# Recognition of a helical surface on a DUF218 domain-containing protein

The binder covers a mostly helical surface of the target, a DUF218 domain-containing protein. Leucine, valine and alanine side chains form a nonpolar patch there, accompanied by lysines, arginines and glutamates, while a proline and a phenylalanine join the site from much earlier in the chain.

Target sequence: MPPSTCFWPPTHLIIVCCHAIYVGGEGGCADEANWLIEPFQTGETETYIRHIEAGVKELAENQDTAILVFSGGATKRDRTARSEGEAYLSKQSKAKQKQRVLVQSEESVHDVMGTHTHSSPAHTNTDTSPSTSTSTLRSRIFIDRYATDSYQNVLLPLIQFPLFAQELQSRLRGEAPSGSYDNHDSHSQTRTMPAVDEDEHAAAAMDPNSDAKMSIPTWPAKLTVVSHAFKRWRFLDLHVPAARFPVAQTTYIGIDPPFESERMAEIEEGDRLRGYGVWKGDLYGLGALLRGKREKRGWDEGVFRAEVVGRFAGQARRQVEGVLAFKGRGDDERAPWETGCG

The starting design is a minibinder of 91 residues: MTIKELLDQIRDFLENYFSYDKEEREKRLVEINEDLEKAFYKTKDKLIKELWDLYYEHIIQYADNGNKEEFNKKASEMREIADKLEEKESE

Modelled complex:
């Protein structure tokens, strides 16, 4: 059955919430010293890998309709310019070096994870391995490099979704088989294949100076969030409703570290007081503590407005500006994704 | 940072809370939270955890909303824990 030649826009947003920055080093991602973490995160880096694996698995199971976003900004700028999202994407390639990941994942997922090992963008996984679902999966993976807290892990990928969907369409058109031949140009014109570069450039190259602005965005109808299990109710009771995305259309995949039960109980109680408890009284992160944490983590609303909001035009831009400005009181505006999914 | 330095920093913050401008107050609010967090995970000390929990329950919750009298009452509870912790460290 020949597929229609048209690409259907994605309708499903999968968010992997990022928590730390892998910076590389001998021993790879299994060595926790190769991550920038806070003291409370000791022992958690293997769980971050499990979050990546869960997100990619969810994408593979829904690859006709979904995109995946690693969400997390450059929260340690005094040590690295790298965002958490970029680090998580690169972790996939480092995680491929561990045989356990290969055994536990479908091979196509591993190929996506391996694309960063070295190459110049022109070519790494250029073994033109036949347009496997692995190549297609990687085209569906994006980075939100702006989020600095868990509400922003939900809100900012939602805002960026139409831009990612547009970039996906461009990527899929550019994936014509290299062996086909319209490119008999003997110079083997650079393939449009630096999908890895496009992923990083798509996040960075959501360039406010782009000539075309989006007037008719496509919004997701379904949301999946991947993070710690102990944060489940922070997302389902507080963040997703505050972003006005329907909870009935939201799936939460929660994975906790394999700590013993007393340590997990302490973490859960700490979240009740210092995570859920704070967010319950400050749904949009506008109070002194959450606003101050955003600032310290490098949140720059002006940059987000210039680089992301500025890519929208007309009513779409007004809707995005409205949802970014939610305060919890006096907000009569609807989020644009409410109309599509109810 | 030593425990004594942490406690001196907290006492200074509580004493001068209303003297800071808004931007400096918010910066100090976040810094105190980070110092408490680091101190707890470094030591696992129960009094430090109690102090950190009170910081959230009394100071963070009321950072923008409390009046001066109410703030001072809640800050006093924190000073009691800080005094106990300083005595313990003197042993």
């Amino acid at each position: 059955m020949p597929p229609s030649t048209c690409f259907w826009p994605p309708t499903h947003l999968i968010i992997v919430c990022c928590h730390a920055i892998y910076v590389g080093g001998e021993g790879g991602c299994a060595d926790e010293a190769n991550w920038l973490i806070e003291p409370f995160q000791t022992g958690e880096t293997e769980t971050y890998i499990r979050h990546i694996e869960a997100g990619v698995k969810e994408l593979a199971e829904n690859q006709d309709t979904a995109i995946l976003v690693f969400s997390g900004g450059a929260t340690k700028r005094d040590r690295t310019a790298r965002s958490e999202g970029e680090a998580y994407l690169s972790k996939q390639s480092k995680a491929k070096q561990k045989q356990r990941v290969l055994v536990q994942s479908e091979e196509s997922v591993h190929d996506v994870m391996g694309t960063h090992t070295h190459s110049s963008p022109a070519h790494t996984n250029t073994d033109t391995s036949p347009s496997t679902s692995t190549s297609t999966l990687r085209s569906r993976i994006f980075i939100d490099r702006y989020a600095t807290d868990s509400y922003q892990n939900v809100l900012l990928p939602l805002i960026q979704f139409p831009l990612f969907a547009q970039e996906l369409q461009s990527r899929l058109r550019g994936e014509a088989p290299s062996g086909s031949y319209d490119n008999h140009d003997s110079h083997s014109q650079t393939r449009t294949m630096p999908a890895v570069d496009e992923d990083e450039h798509a996040a960075a190259a959501m360039d406010p100076n782009s000539d075309a602005k989006m007037s008719i965005p496509t919004w997701p109808a379904k949301l999946t969030v991947v993070s710690h299990a102990f944060k489940r109710w922070r997302f389902l009771d507080l963040h997703v409703p505050a972003a006005r995305f329907p909870v009935a259309q939201t799936t939460y995949i929660g994975i906790d570290p394999p700590f013993e039960s007393e340590r997990m109980a302490e973490i859960e109680e700490g979240d009740r007081l210092r995570g859920y408890g704070v967010w319950k009284g400050d749904l949009y992160g506008l109070g002194a503590l959450l606003r101050g944490k955003r600032e310290k983590r490098g949140w720059d609303e002006g940059v987000f407005r210039a680089e992301v909001v500025g890519r929208f035009a007309g009513q779409a831009r007004r809707q995005v500006e409205g949802v970014l400005a939610f305060k919890g009181r006096g907000d009569d505006e609807r989020a644009p994704w409410e109309t599509g999914c109810g | 940072m030593t425990i004594k330095e942490l406690l001196d920093q907290i006492r200074d913050f509580l004493e001068n809370y209303f003297s800071y401008d808004k931007e400096e107050r918010e910066k100090r609010l976040v810094e105190i939270n980070e110092d408490l967090e680091k101190a707890f995970y470094k030591t696992k000390d129960k009094l430090i955890k109690e102090l950190w929990d009170l910081y959230y329950e009394h100071i963070i919750q009321y950072a923008d909303n409390g009046n001066k009298e109410e703030f001072n009452k809640k800050a006093s509870e924190m000073r009691e824990i800080a005094d106990k912790l300083e005595e313990k460290e003197s042993e």

Its second helix meets the target's Ala288 to Lys296 stretch and extends to Pro39, Phe40 and Glu266. Its third helix lies against target Leu273, Arg274, Val278 and Leu289. Each round makes replacements in the reference, the best design so far. All structures and effects on binding described here come from computation, and none from experiment.

## The face of the second helix

Round 1 introduces K22R+E26A+E37D+A63I into the binder, which is predicted to weaken binding greatly. Ala26 still rests on target Ala288 but lacks the salt bridge that Glu26 makes with Arg291. Arg22 packs against that same target arginine, positive charge beside positive charge. The shorter Asp37 only grazes target Phe40, and Ile63 has as little contact with Ala288 as the alanine it replaces. The loss cannot be assigned to one replacement, and the starting design remains the reference.

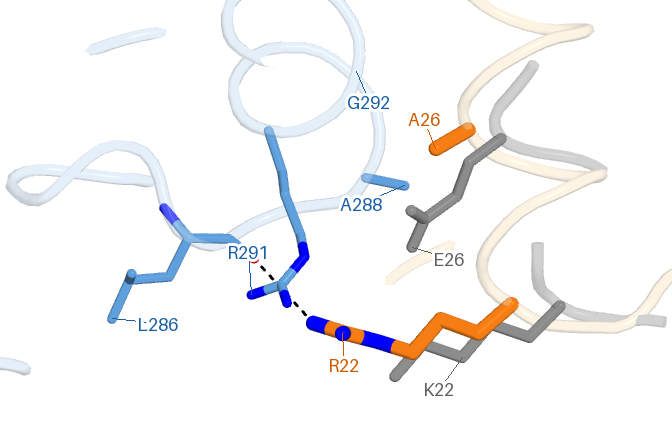
E26A and K22R near target Ala288, Arg291 and Gly292, with old side chains in gray, new ones in orange and target residues in blue. In every panel, a dashed line is a polar contact in that particular model; some don't hold up in repeat predictions, and the text doesn't count them.

With E37W+K38W+F40Y, in round 2, the modelled association seems to deteriorate sharply. In the reference, binder Glu37, Lys38 and Phe40 lie against target Phe40, Pro39 and Glu266, respectively. The variant cannot be placed reliably on the target, so its contacts are unknown. Two adjacent tryptophans may be too bulky for this end of the site, and the set is dropped.

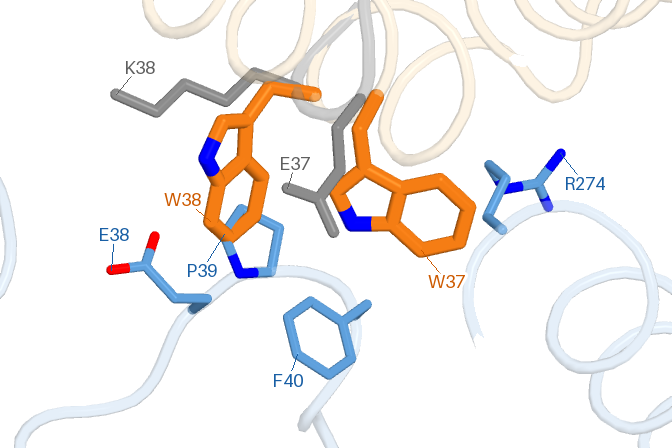
K38W and E37W, laid onto the earlier design's pose, near target Glu38, Pro39, Phe40 and Arg274.

L29F, in round 3, counts as a heavy loser for predicted binding. Binder Leu29 sits on target Ala288 and Leu289, whereas the phenylalanine variant has no dependable binding geometry. Both side chains are nonpolar, which suggests that shape matters here and that a broad, rigid ring fits less well than a branched chain. Leu29 stays.

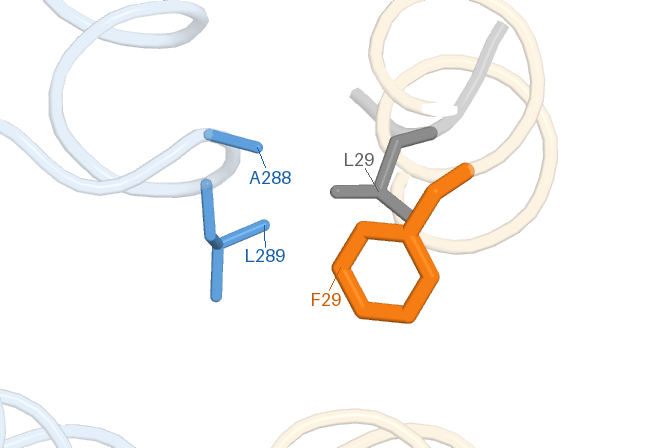
L29F beside target Ala288 and Leu289.

In round 4, it would seem that F40G leaves computed affinity far lower. The binder's Phe40 packs against target Glu266, and without the ring the model cannot settle on a placement. Glycine removes the packing surface and also tends to destabilize helices, so either effect could contribute. The phenylalanine is retained.

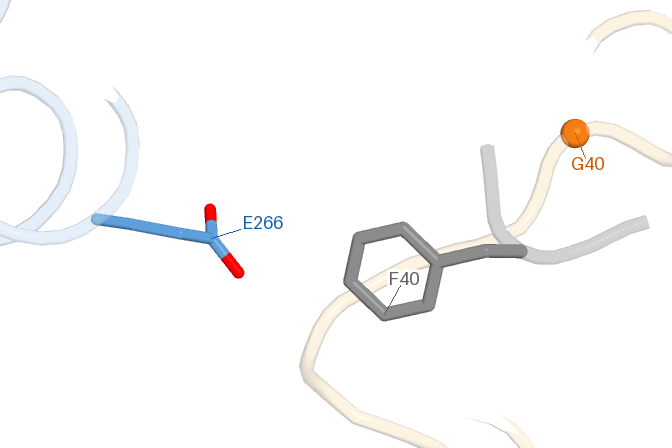
F40G, laid onto the earlier design's pose, beside target Glu266.

## Around target Ala288 and Arg291

Following E26Y, in round 5, the binder is expected to hold the target much less tightly. Tyr26 lies against target Ala288 and Arg291, giving up the glutamate's salt bridge to the latter. Binder Lys22 is no longer close to the like charge of Arg291, but binder Leu29 loses its packing on Ala288. The large ring may disturb the seating of the helix, and it is not kept.

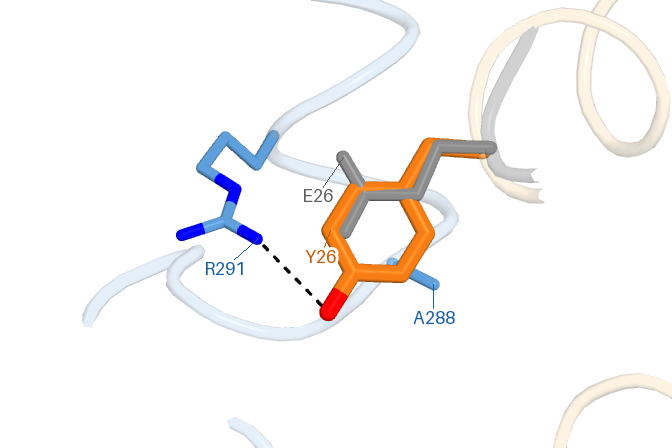
E26Y beside target Ala288 and Arg291.

If E26S is made instead, as in round 6, predicted binding improves. Serine also gives up the salt bridge, yet it stays against target Ala288 and adds hydrogen bonds to the backbone of Ala288 and Gly292. A short polar side chain appears to suit this close approach to the target's main chain, and the missing salt bridge alone is unlikely to explain the tyrosine result. The E26S design becomes the reference.

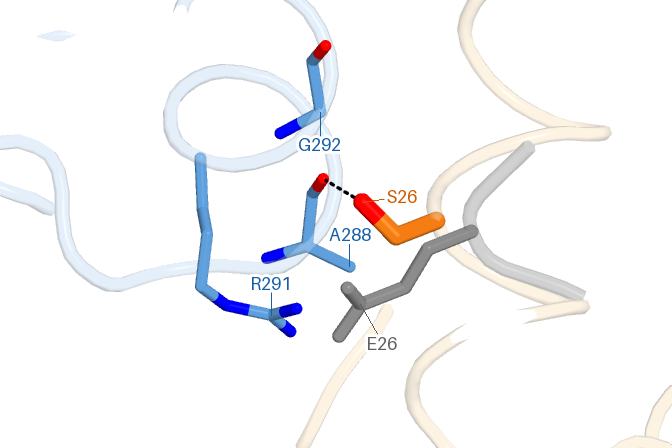
E26S beside target Ala288, Arg291 and Gly292.

## Target Arg274, Lys293 and their neighbours

Round 7 places D53Y in the binder, and modelled binding weakens greatly. Asp53 packs against target Leu273 and forms a salt bridge with Arg274, although it lies near the like charge of Glu269. Tyr53 keeps only the Leu273 contact. The ion pair appears to be worth more than relief from the nearby repulsion, so Asp53 stays.

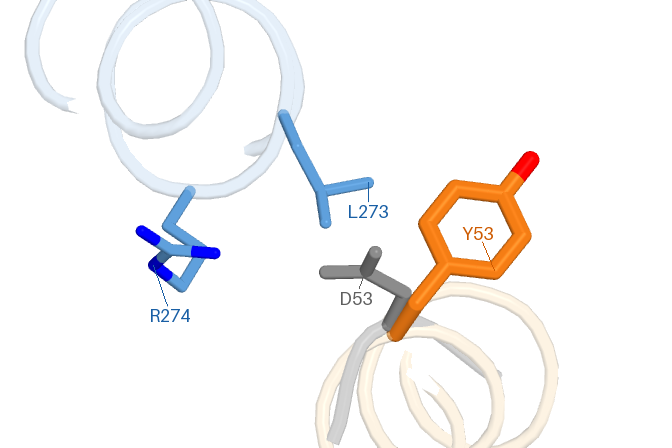
D53Y beside target Leu273 and Arg274.

With V30A+N33D+D64N, in round 8, the predicted association seems to improve. Where Asn33 scarcely reaches target Lys293, Asp33 packs against it and forms a salt bridge. Ala30 preserves the valine's contacts with target Gly292 and Lys293 with less bulk. Asn64 loses the aspartate's contacts with target Gly287 and the Ala288 backbone.

Elsewhere, binder Tyr56 gains a hydrogen bond to Lys293, and Ser26 trades its bond to the Gly292 backbone for one to Arg291. The new charge pair is a plausible source of the gain, though it is not tested alone. All three replacements enter the reference.

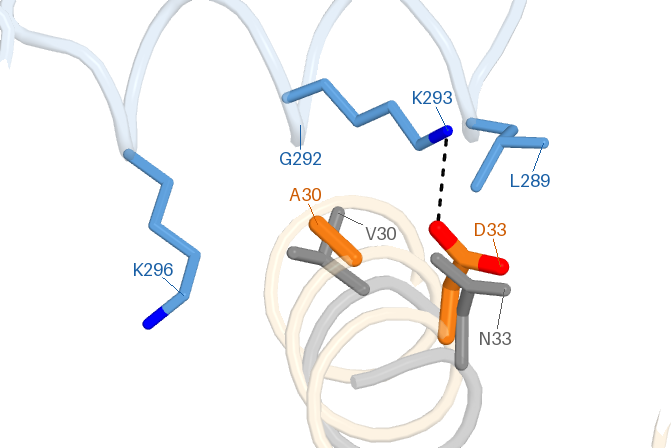
V30A and N33D near target Leu289, Gly292, Lys293 and Lys296.

A30S+E37D+Y41Q+I60M, in round 9, rates as a loser for computed binding by a wide margin. Ser30 adds a hydrogen bond to the backbone of target Gly292, and binder Lys49 gains a salt bridge with Glu269. Met60 merely exchanges a glancing contact with target Leu273 for one with Gly277. Asp37, however, again draws back from target Phe40, and Gln41 meets target Pro39 and Phe40 without an aromatic ring. Poorer coverage of that nonpolar pair may outweigh the polar gains, and the reference is unchanged.

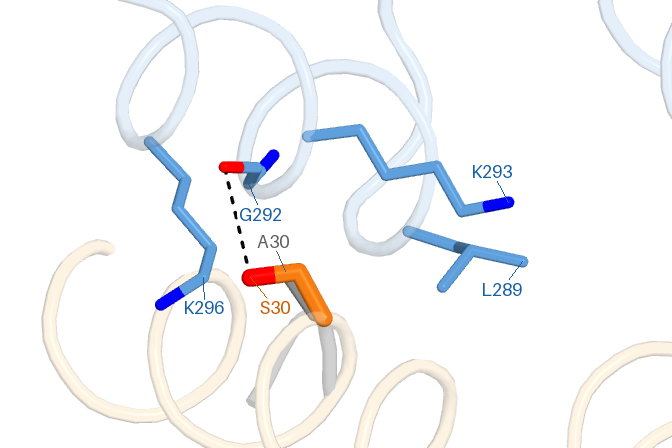
A30S near target Leu289, Gly292, Lys293 and Lys296.

In round 10, D33E+K38M+K49L+W52L appears to leave predicted affinity much lower. Glu33 keeps the salt bridge to target Lys293 and now touches Leu289, while binder Tyr56 loses both its packing on Leu289 and its hydrogen bond to Lys293. Met38 and Leu52 keep their predecessors' target partners, Pro39 and Arg274, and Leu49 lacks even the lysine's faint contact with Arg274.

New links from binder Glu37 to Arg274 and from Asn64 to the Ala288 backbone do not compensate. The longer Glu33 may crowd Tyr56, or leucine may cover Arg274 less well than tryptophan does. None of these replacements is carried forward.

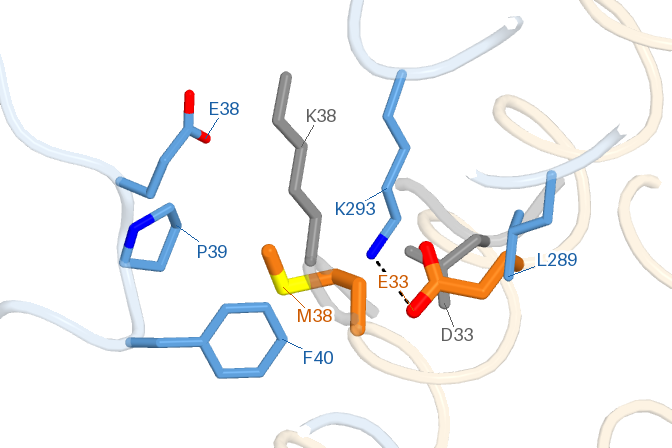
D33E and K38M near target Pro39, Phe40, Leu289 and Lys293.

## The nonpolar patch and its basic rim

Following A30M+Y41F+K49R+Y56E, in round 11, the design is expected to bind far less tightly, and no trustworthy arrangement of the complex emerges. In the reference, binder Tyr56 spans target Leu273, Arg274, Val278 and Leu289, so glutamate would put a charge on a largely nonpolar surface. Met30 would add bulk where alanine meets target Gly292 and Lys293. Both look more disruptive than the conservative changes at binder positions 41 and 49, but the effects cannot be separated. The reference stands.

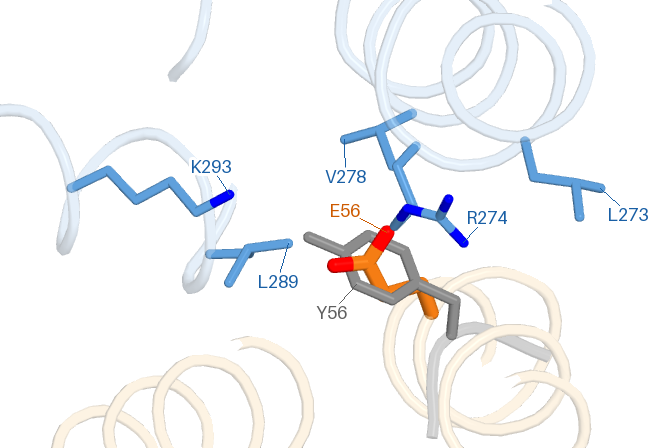
Y56E among target Leu273, Arg274, Val278, Leu289 and Lys293.

If S26I+E34L+E37L is made, as in round 12, binding is predicted to be severely compromised. Ile26 touches target Ala288 and Arg291 but cannot form the serine's hydrogen bonds to them. Leu34 loses the salt bridge and most of the contact with target Lys296, though it also removes a like charge near Glu38. Leu37 still lies on target Phe40. The lost polar interactions are the likely cost, and the set is discarded.

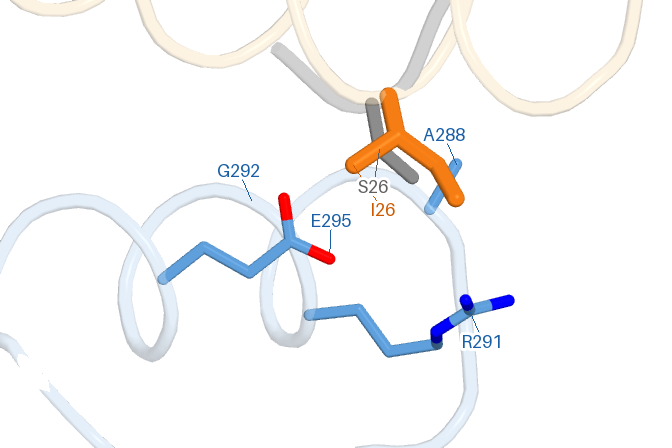
S26I near target Ala288, Arg291, Gly292 and Glu295.

Round 13 puts S26M+L29M+E34T+W52E in the binder, greatly weakening computed binding and leaving its position on the target uncertain. In the reference, Ser26 hydrogen-bonds to target Ala288 and Arg291, Leu29 covers Ala288 and Leu289, Glu34 pairs with Lys296, and Trp52 lies along Arg274. With all of these disturbed together, no single cause can be identified, and the reference is kept.

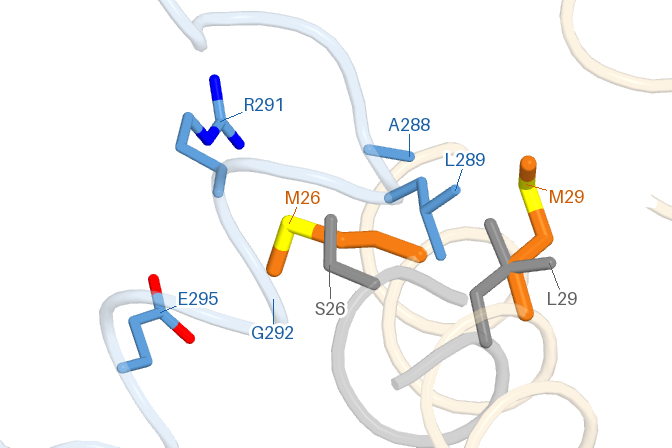
S26M and L29M near target Ala288, Leu289, Arg291 and Gly292.

With K22S, in round 14, the modelled association seems to hold at about the same level. Lys22 only brushes target Arg291, whereas Ser22 forms a hydrogen bond to it. Such a bond at the rim may gain little over bonding to water. The reference keeps Lys22.

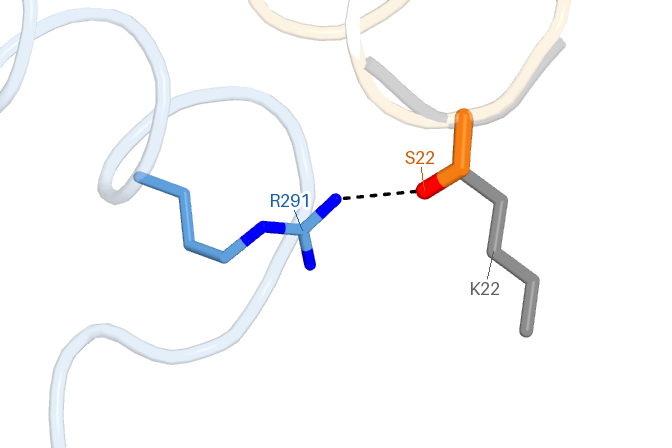
K22S beside target Arg291.

E31D+I32V+I60V+E91Q, in round 15, counts as a winner for predicted binding. Asp31 forms a salt bridge with target Lys296, which Glu31 hardly contacts. Val60 settles on target Leu289, in place of the isoleucine's slight contact with Leu273. Binder positions 32 and 91 have no lasting contact with the target before or after. Binder Asn64 gains a hydrogen bond to the Ala288 backbone, while Asp33 loses its packing on Lys293 but keeps the salt bridge. The shorter side chains at 31 and 60 may seat the helices better, though neither is tested alone. All four replacements are adopted.

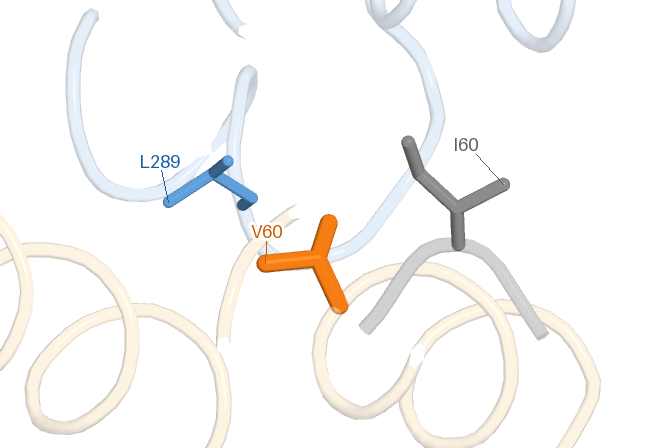
I60V beside target Leu289, with the old binder laid onto the new pose.

## The interface as a whole

The best design carries E26S+V30A+E31D+I32V+N33D+I60V+D64N+E91Q. Its predicted binding is far better than that of the starting design, and its interface is modelled with confidence.

Final sequence: MTIKELLDQIRDFLENYFSYDKEERSKRLADVDEDLEKAFYKTKDKLIKELWDLYYEHIVQYANNGNKEEFNKKASEMREIADKLEEKESQ

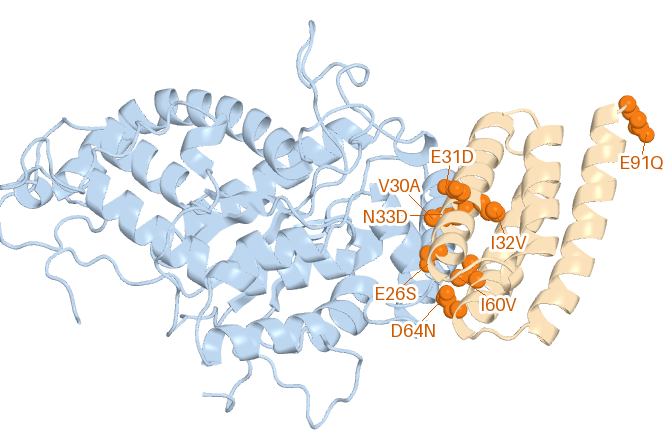
The final complex, with the target in pale blue, the binder in pale orange and side chains that differ from the start as orange spheres.

The predictions favor a binder that covers the nonpolar patch with Leu29, Tyr56 and Val60 and approaches target Ala288 and Gly292 with small side chains, a hydrogen-bonding serine at 26 and alanine at 30. They also favor acids opposite the target's bases: Asp53 for Arg274, Asp33 for Lys293, and Asp31 and Glu34 for Lys296. The binder's aromatic Phe40, Tyr41 and Trp52, together with Glu37, supply the surrounding packing.

The evidence is most direct at binder positions 26, 29, 40 and 53, each changed alone. It argues against rings at 26, 29 and 53 and against glycine at 40. The combined replacements caution, less firmly, against shortening Glu37, stripping the rings from positions 41, 52 and 56, or exchanging the polar partners of Arg291 and Lys296 for nonpolar bulk.